Q: What is the starting design, and how does it sit on its target, a bacterial thiol peroxidase?

Target: MAQVTFKNNPVTLVGNEVKVGEKAPDFTVLANDLSPVTLKDSEGKVRLFSVVPSLDTGVCDAQTRRFNEEVVALGDGVAFYTISVDLPFAQKRWCAAAGLEGVHTVSDHKELSFGKAYGVYMEELRLLARSVFVIDKEGTVTYVEYVSEGTSHPDYDAAIEAVKALI

Starting 80-residue minibinder: DREEFERLFNTEFFQDVADEFFEDQGLDKDEYYDDFFEFMYDVYLEFIRLYGSDDFDDFVDYFRENEEDILEYFLFIIRQ

Co-folded model of the target and the binder:
């Protein structure tokens, strides 16, 4: 299991660590309108899953905006989800205020389905650990980063290169 | 602080909210109140993250501004 800290304190990750080469685990998260979103909804696309503890922090906001810029430039072949345990209505308000076209914010609050399937639920904080996953069109995981200190930025360049390699 | 939130949540304002909501929905308050408390604690934690404040009067204002969205989502959760 990946070992990560948040504000330099160790946290317990719940679920199973996802590794490059594995079939991407399925999940059920909620769109802003409460409709369910699963892996099937991005079938046939390269997926960029950007996982953040909460959208309302500076690093989470920067992570989402940076990936949005790159995904918009790459076109419709990439499904970009920002996943957090923020409540669906709070994510909806964040999206409206941000004005971003390329990102779909999805909530794992109701069931923690994504958090458990991808091994990113921080039990002590009740938030998802900062992480990035890239999944190819066939559903195979091609890039994984569990960010070792949750207040730090992910490796944006590495994640974006992984996406570009698949389109 | 969960304990402080629980004390303040059990005051007249949120008790009136809960009584009205459960009556309007035809739900048994005794059956769902613990679920409602846990849900509202999550809403409170989201408020703290959003505004950087744990002031309960500010949380009451936040709830009033977002009441329809908050209660709609709670109803969605318990109906699943």
């Amino acid at each position: 299991m990946a070992q990560v800290t948040f504000k330099n304190n160790p946290v317990t990750l719940v679920g199973n660590e996802v590794k490059v080469g594995e079939k991407a685990p399925d999940f059920t998260v909620l769109a802003n309108d409460l409709s369910p979103v699963t892996l099937k909804d991005s079938e046939g696309k390269v997926r960029l899953f950007s996982v953040v503890p909460s959208l309302d922090t500076g690093v989470c906001d920067a992570q989402t905006r940076r990936f949005n810029e790159e995904v918009v430039a790459l076109g419709d072949g990439v499904a970009f989800y920002t996943i957090s345990v923020d409540l669906p209505f709070a994510q909806k308000r964040w999206c409206a205020a941000a004005g971003l076209e390329g990102v779909h914010t999805v909530s794992d609050h109701k069931e923690l389905s994504f958090g458990k399937a991808y091994g990113v639920y921080m039990e002590e904080l009740r938030l998802l650990a900062r992480s990035v996953f890239v999944i190819d069109k066939e559903g195979t995981v091609t890039y994984v980063e569990y960010v070792s200190e949750g207040t730090s930025h992910p490796d944006y360049d590495a994640a974006i290169e992984a996406v570009k390699a698949l389109i | 602080d969960r304990e402080e939130f629980e004390r303040l949540f059990n005051t007249e304002f949120f008790q009136d909210v809960a009584d009205e909501f459960f009556e309007d929905q035809g739900l048994d308050k005794d059956e769902y109140y613990d679920d409602f408390f846990e849900f509202m604690y999550d809403v409170y934690l989201e408020f703290i993250r959003l505004y950087g404040s744990d002031d309960f009067d500010d949380f009451v204002d936040y709830f009033r501004e977002n009441e329809e969205d908050i209660l709609e989502y709670f109803l969605f959760i318990i109906r699943q």

A: It binds through helices 3 and 4. On helix 3, D42 meets the target's H109 and R126, E46 lies near the target's D86, and L50 touches its D56. On helix 4, Y73 and F76 cover the target's L30 and L34, while D69 and I70 rest on its F89. All structures and binding effects here are computed estimates, untested by experiment.

Q: What happens with Y41L, E46K, D69P and Y73R?

A: Computed binding goes down sharply, and no reliable pose emerges. Arginine replaces a ring nestled among the target's L30, L34, L87, P88 and H109, and proline may distort helix 4. The starting design remains the incumbent, the best so far.

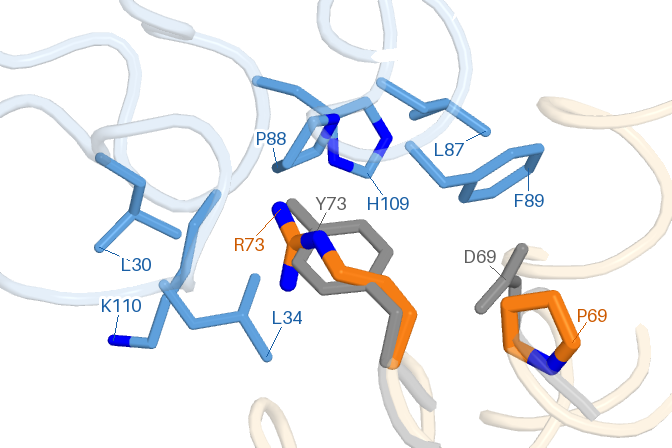
Y73R and D69P overlaid on the starting pose near the target's L87, F89 and H109, with old side chains gray, new ones orange and target residues blue. Here and below, any dashes link polar atoms that lie close in one sampled model; the text counts only contacts that most of the models share.

Q: And E46Q with L50D?

A: This mutant is a far better predicted binder and becomes the incumbent. Where E46 faced a like charge, neutral Q46 hydrogen-bonds to the target's D86 and L87 backbone. The binder's R49 also gains a salt bridge to that aspartate. Relieved repulsion plausibly outweighs placing D50 near the target's acidic D56 and D86, though neither substitution is tested alone.

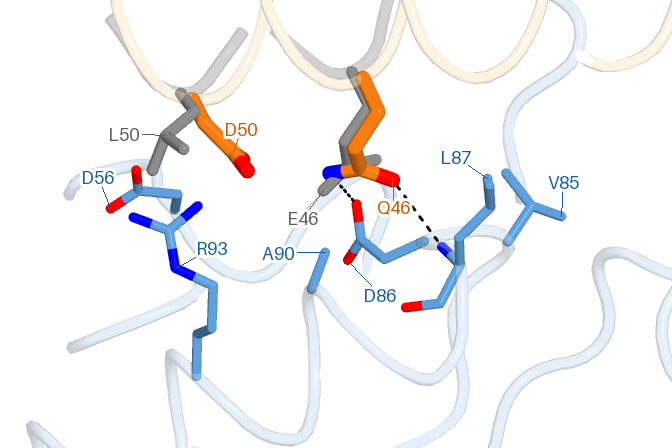
E46Q and L50D beside the target's D56, D86 and L87.

Q: How do N66F, Y73V, F76M and Q80E fare?

A: They are strongly disfavored by the calculation, leaving the pose uncertain. Both rings covering the target's L30 and L34 disappear, and valine probably cannot fill tyrosine's space.

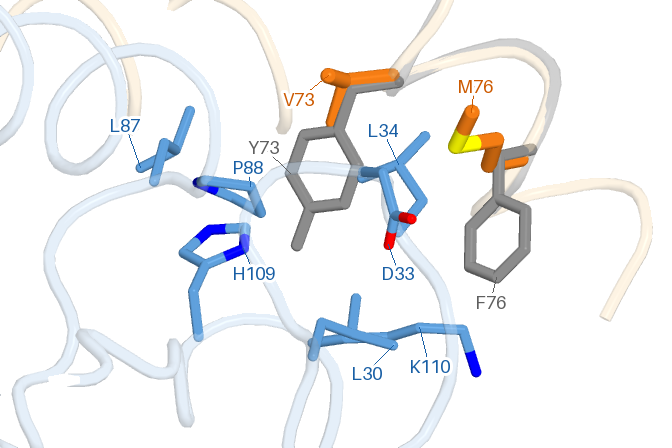
Y73V and F76M overlaid on the incumbent's pose by the target's L30, L34 and H109.

Q: What about D50A, Y51L, F76Y and Q80M?

A: Computed binding is essentially unchanged, so the incumbent stays. A50 removes a like charge, and Y76 keeps the ring's packing while hydrogen-bonding to the target's L34 backbone. However, L51 loses a hydrogen bond to the target's R93, and M80 leaves its K110. Gains and losses may cancel.

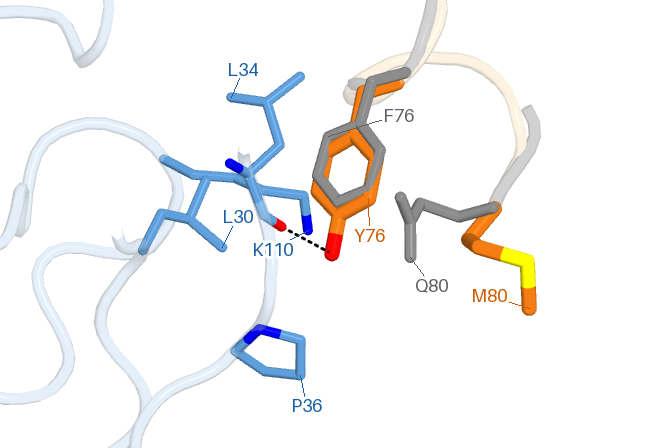
F76Y and Q80M near the target's L30, L34 and K110.

Q: And Q46Y, D50V, Y62F and Q80E?

A: The combination is computed to be highly unfavorable. Y46 hydrogen-bonds to the target's D56 and R93, but gives up glutamine's bonds to its D86 and L87, which may matter more. V50 touches the target's D56, F62 stays on its F89, and E80 loses its K110.

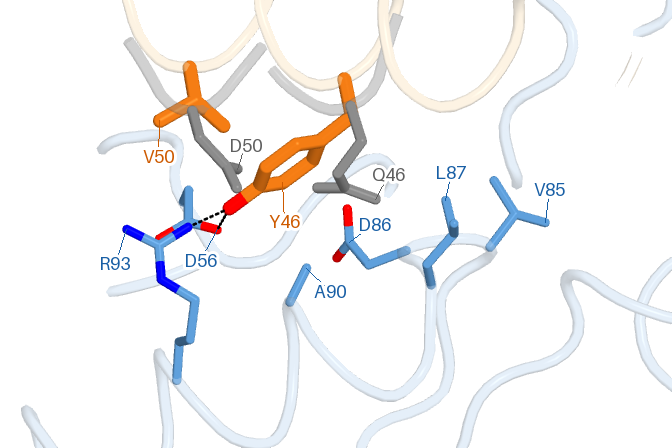
Q46Y and D50V among the target's D56, D86, L87 and R93.

Q: What comes of Y41F, Y62K, I70V and E72L?

A: The mutant is about as good a predicted binder as the incumbent, which stays. Positions 41 and 72 only grazed the target. K62 and N66 lose touch with the target's F89, but V70 holds on and the binder's F47 joins it, perhaps compensating.

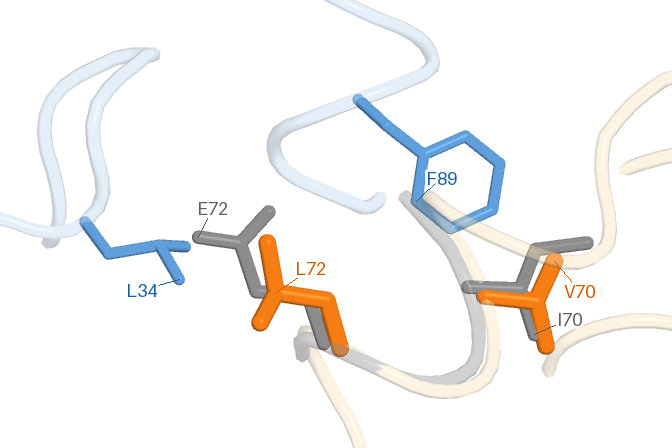
I70V and E72L with the target's L34 and F89.

Q: How about D42E, Y51F, E72R and Y73D?

A: Computed binding falls steeply, with no dependable pose. D73 would put a charge in a largely nonpolar pocket, F51 lacks the hydroxyl that bonded to the target's R93, and the longer E42 may fit its H109 and R126 less well.

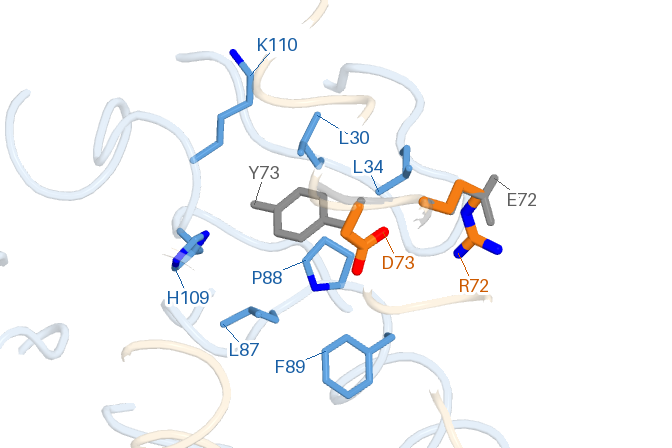
Y73D and E72R overlaid on the incumbent's pose near the target's L34, L87 and H109.

Q: And Q46N with D69G?

A: The result is a much poorer predicted binder whose placement is unresolved. Asparagine may be too short for glutamine's hydrogen bonds. Glycine removes a side chain from the target's F89 and could loosen helix 4.

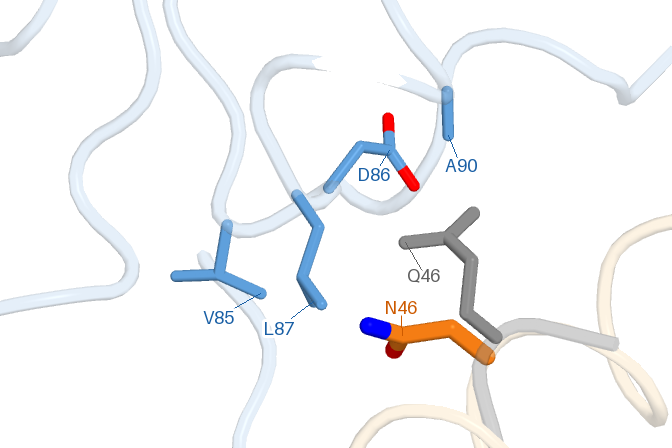
Q46N overlaid on the incumbent's pose beside the target's D86 and L87.

Q: What do Y62A, N66L, I70M and F76I do?

A: The calculation heavily disfavors them and finds no trustworthy pose. Positions 62, 66 and 70 all touched the target's F89, and position 76 loses its ring over the target's leucines. Either disruption could be responsible.

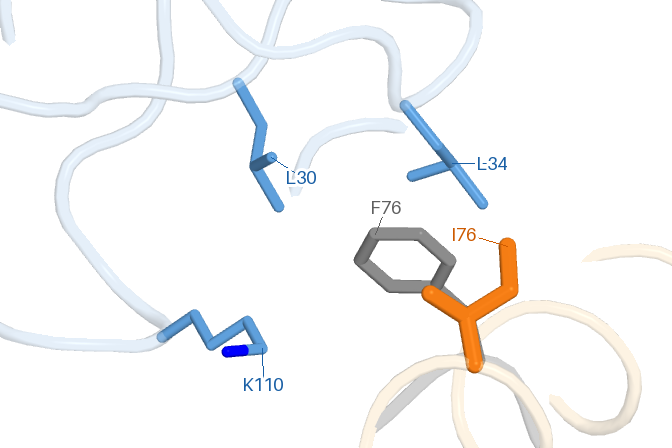
F76I overlaid on the incumbent's pose by the target's L30, L34 and K110.

Q: What about E3F with D50A?

A: Computed binding goes down substantially. Position 3, on helix 1, has no lasting target contact before or after. A50 touches the target's D56, while the binder's Y51 loses its bond to the target's R93 and F39 leaves its L87. Since D50A also appeared in a neutral mutant, these shifts explain the drop only tentatively.

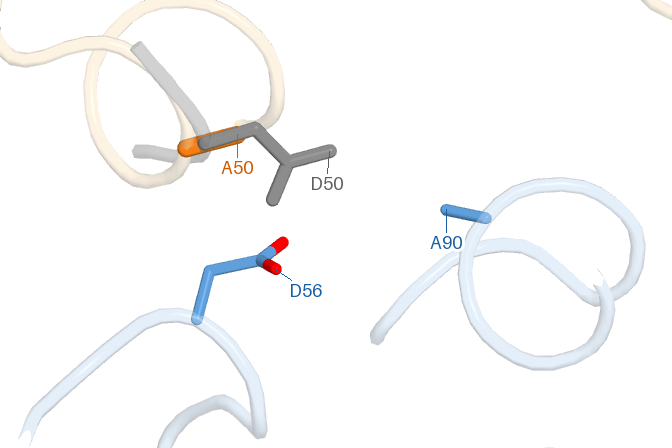
D50A near the target's D56 and A90.

Q: And E3F, L8I, Y51E and F76Y?

A: This set is computed to be favorable, and all four substitutions enter the new incumbent. E51 turns a hydrogen bond with the target's R93 into a salt bridge, and the binder's D50 now pairs with that arginine too. Y76 preserves its packing, while F3 and I8 make no steady target contact. Charge pairing is a plausible cause, but is not isolated.

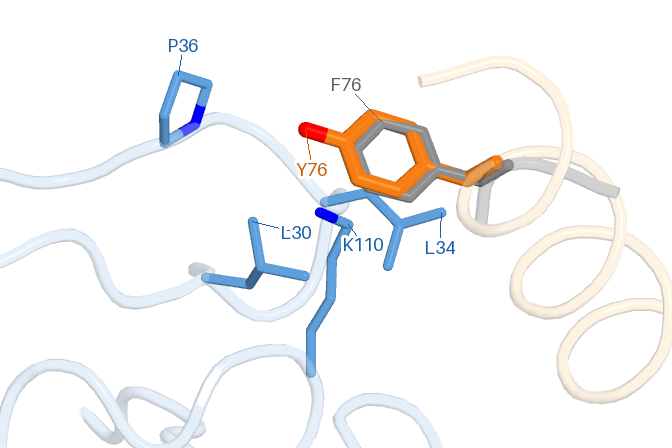
F76Y against the target's L30, L34 and K110.

Q: How does V43A with D50L turn out?

A: It is a far poorer predicted binder. Alanine scarcely reaches the target's F89, where valine packed. L50 gives up the salt bridge to the target's R93, and the binder's Q46 loses its bond to the target's D86. Aspartate at 50 may therefore be useful despite its acidic neighbors.

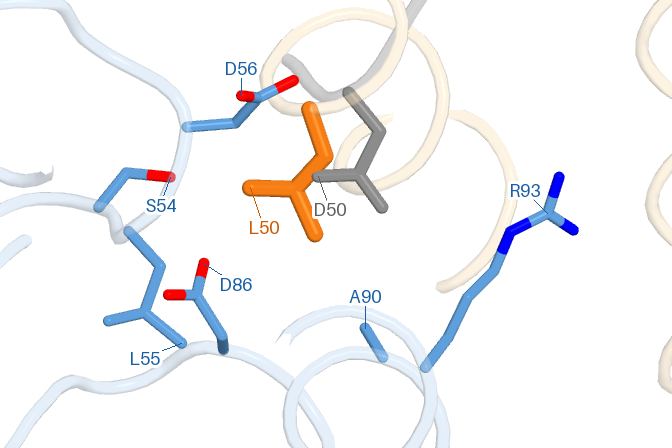
D50L among the target's D56, D86 and R93.

Q: And Y62W with Y73N?

A: Computed binding drops markedly, and the pose becomes unreliable. Asparagine probably cannot reproduce Y73's packing or its hydrogen bonds to the target's H109 and K110 backbone. Tryptophan may also crowd the target's F89 and R93, where Y62 rested.

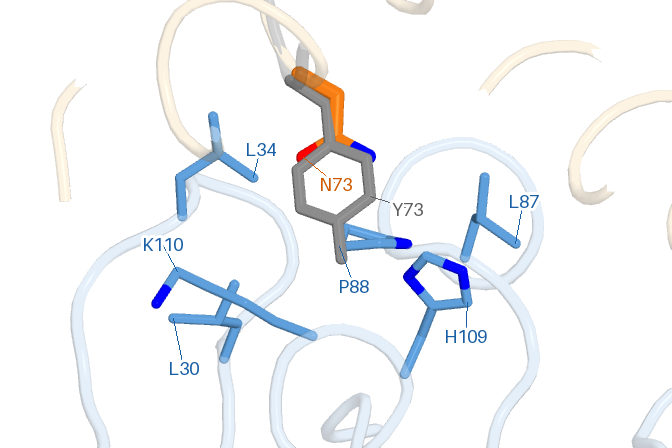
Y73N overlaid on the incumbent's pose near the target's L87, H109 and K110.

Q: What of Q46D, D50G, Y76Q and I77T?

A: Together they are computed to be very unfavorable, with no convincing pose. D46 would restore negative charge beside the target's D86, and G50 cannot pair with its R93. Q76 and T77 offer less nonpolar surface around the target's K110.

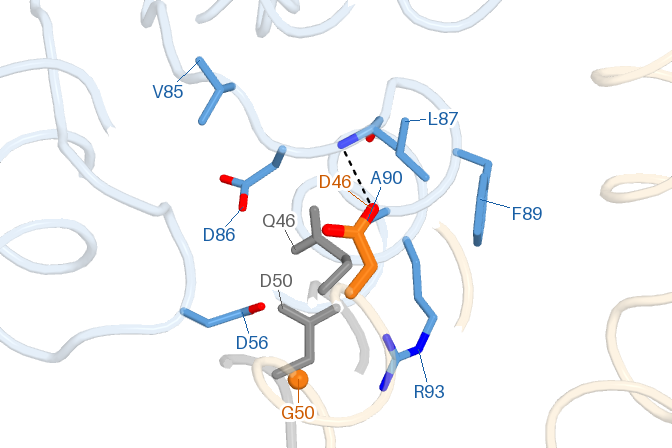
Q46D and D50G near the target's D56, D86 and R93.

Q: And D42E, Q46D, Y73E and Y76I?

A: This mutant is strongly disfavored by the calculation, and its placement is uncertain. Acids would face the target's D86 and the pocket Y73 filled, while the ring at 76 is lost. The share due to D42E is unknown.

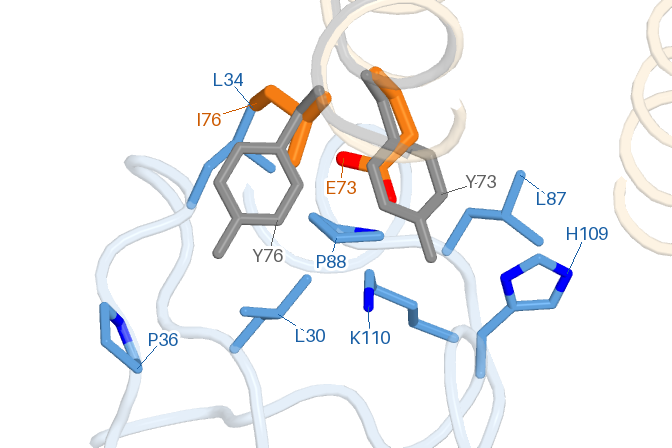
Y73E and Y76I overlaid on the incumbent's pose by the target's L30, L34 and H109.

Q: What happens with F39M and R49I?

A: Computed binding goes down. M39 loses phenylalanine's contact with the target's L87, and I49 forfeits arginine's salt bridge to the target's D86 and packing on its L127. Both losses could contribute, and the incumbent stands.

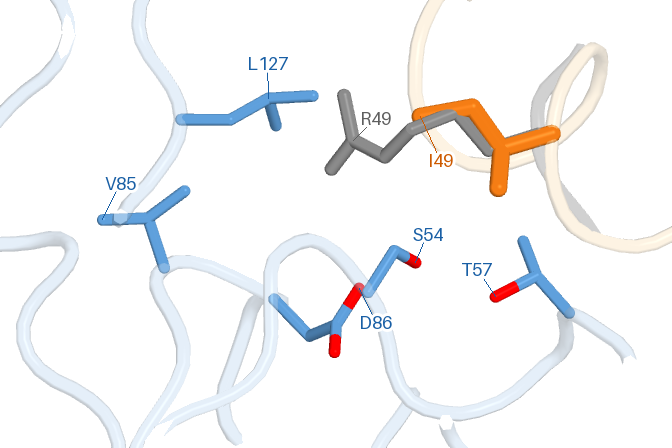
R49I near the target's S54, D86 and L127.

Q: Which design is best overall?

A: The one carrying E3F, L8I, E46Q, L50D, Y51E and F76Y. It is a far better predicted binder than the start, with a confidently modeled interface.

Final design: DRFEFERIFNTEFFQDVADEFFEDQGLDKDEYYDDFFEFMYDVYLQFIRDEGSDDFDDFVDYFRENEEDILEYFLYIIRQ

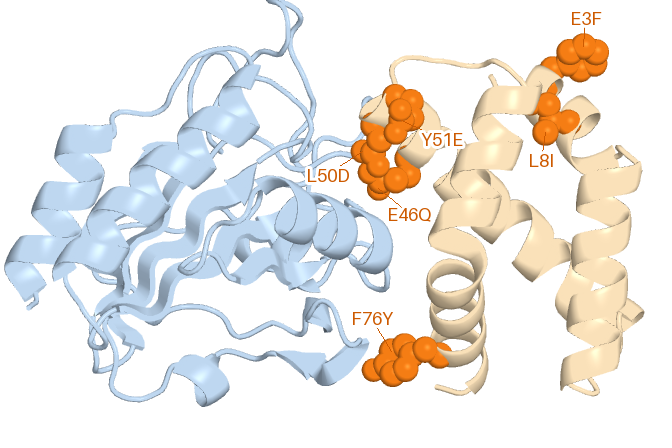
The final complex, with the target pale blue, the binder pale orange and substituted side chains as orange spheres.

Q: What does this target want from a binder?

A: On helix 3, the predictions favor neutral Q46 and positive R49 beside the target's D86, acids at 50 and 51 toward its R93, and D42 by its H109 and R126. F39 and V43 supply nonpolar cover for the target's L87 and F89.

On helix 4, they favor Y73 in the pocket lined by the target's leucines and H109, with phenylalanine or tyrosine at 76. The target's F89 suits nonpolar neighbors, though their exact identity seems more flexible.

They disfavor mutants that replace Y73, remove the ring at 76, shorten, enlarge or charge Q46, or put proline or glycine into these helices. Because substitutions always come in groups, each single-position preference remains an inference.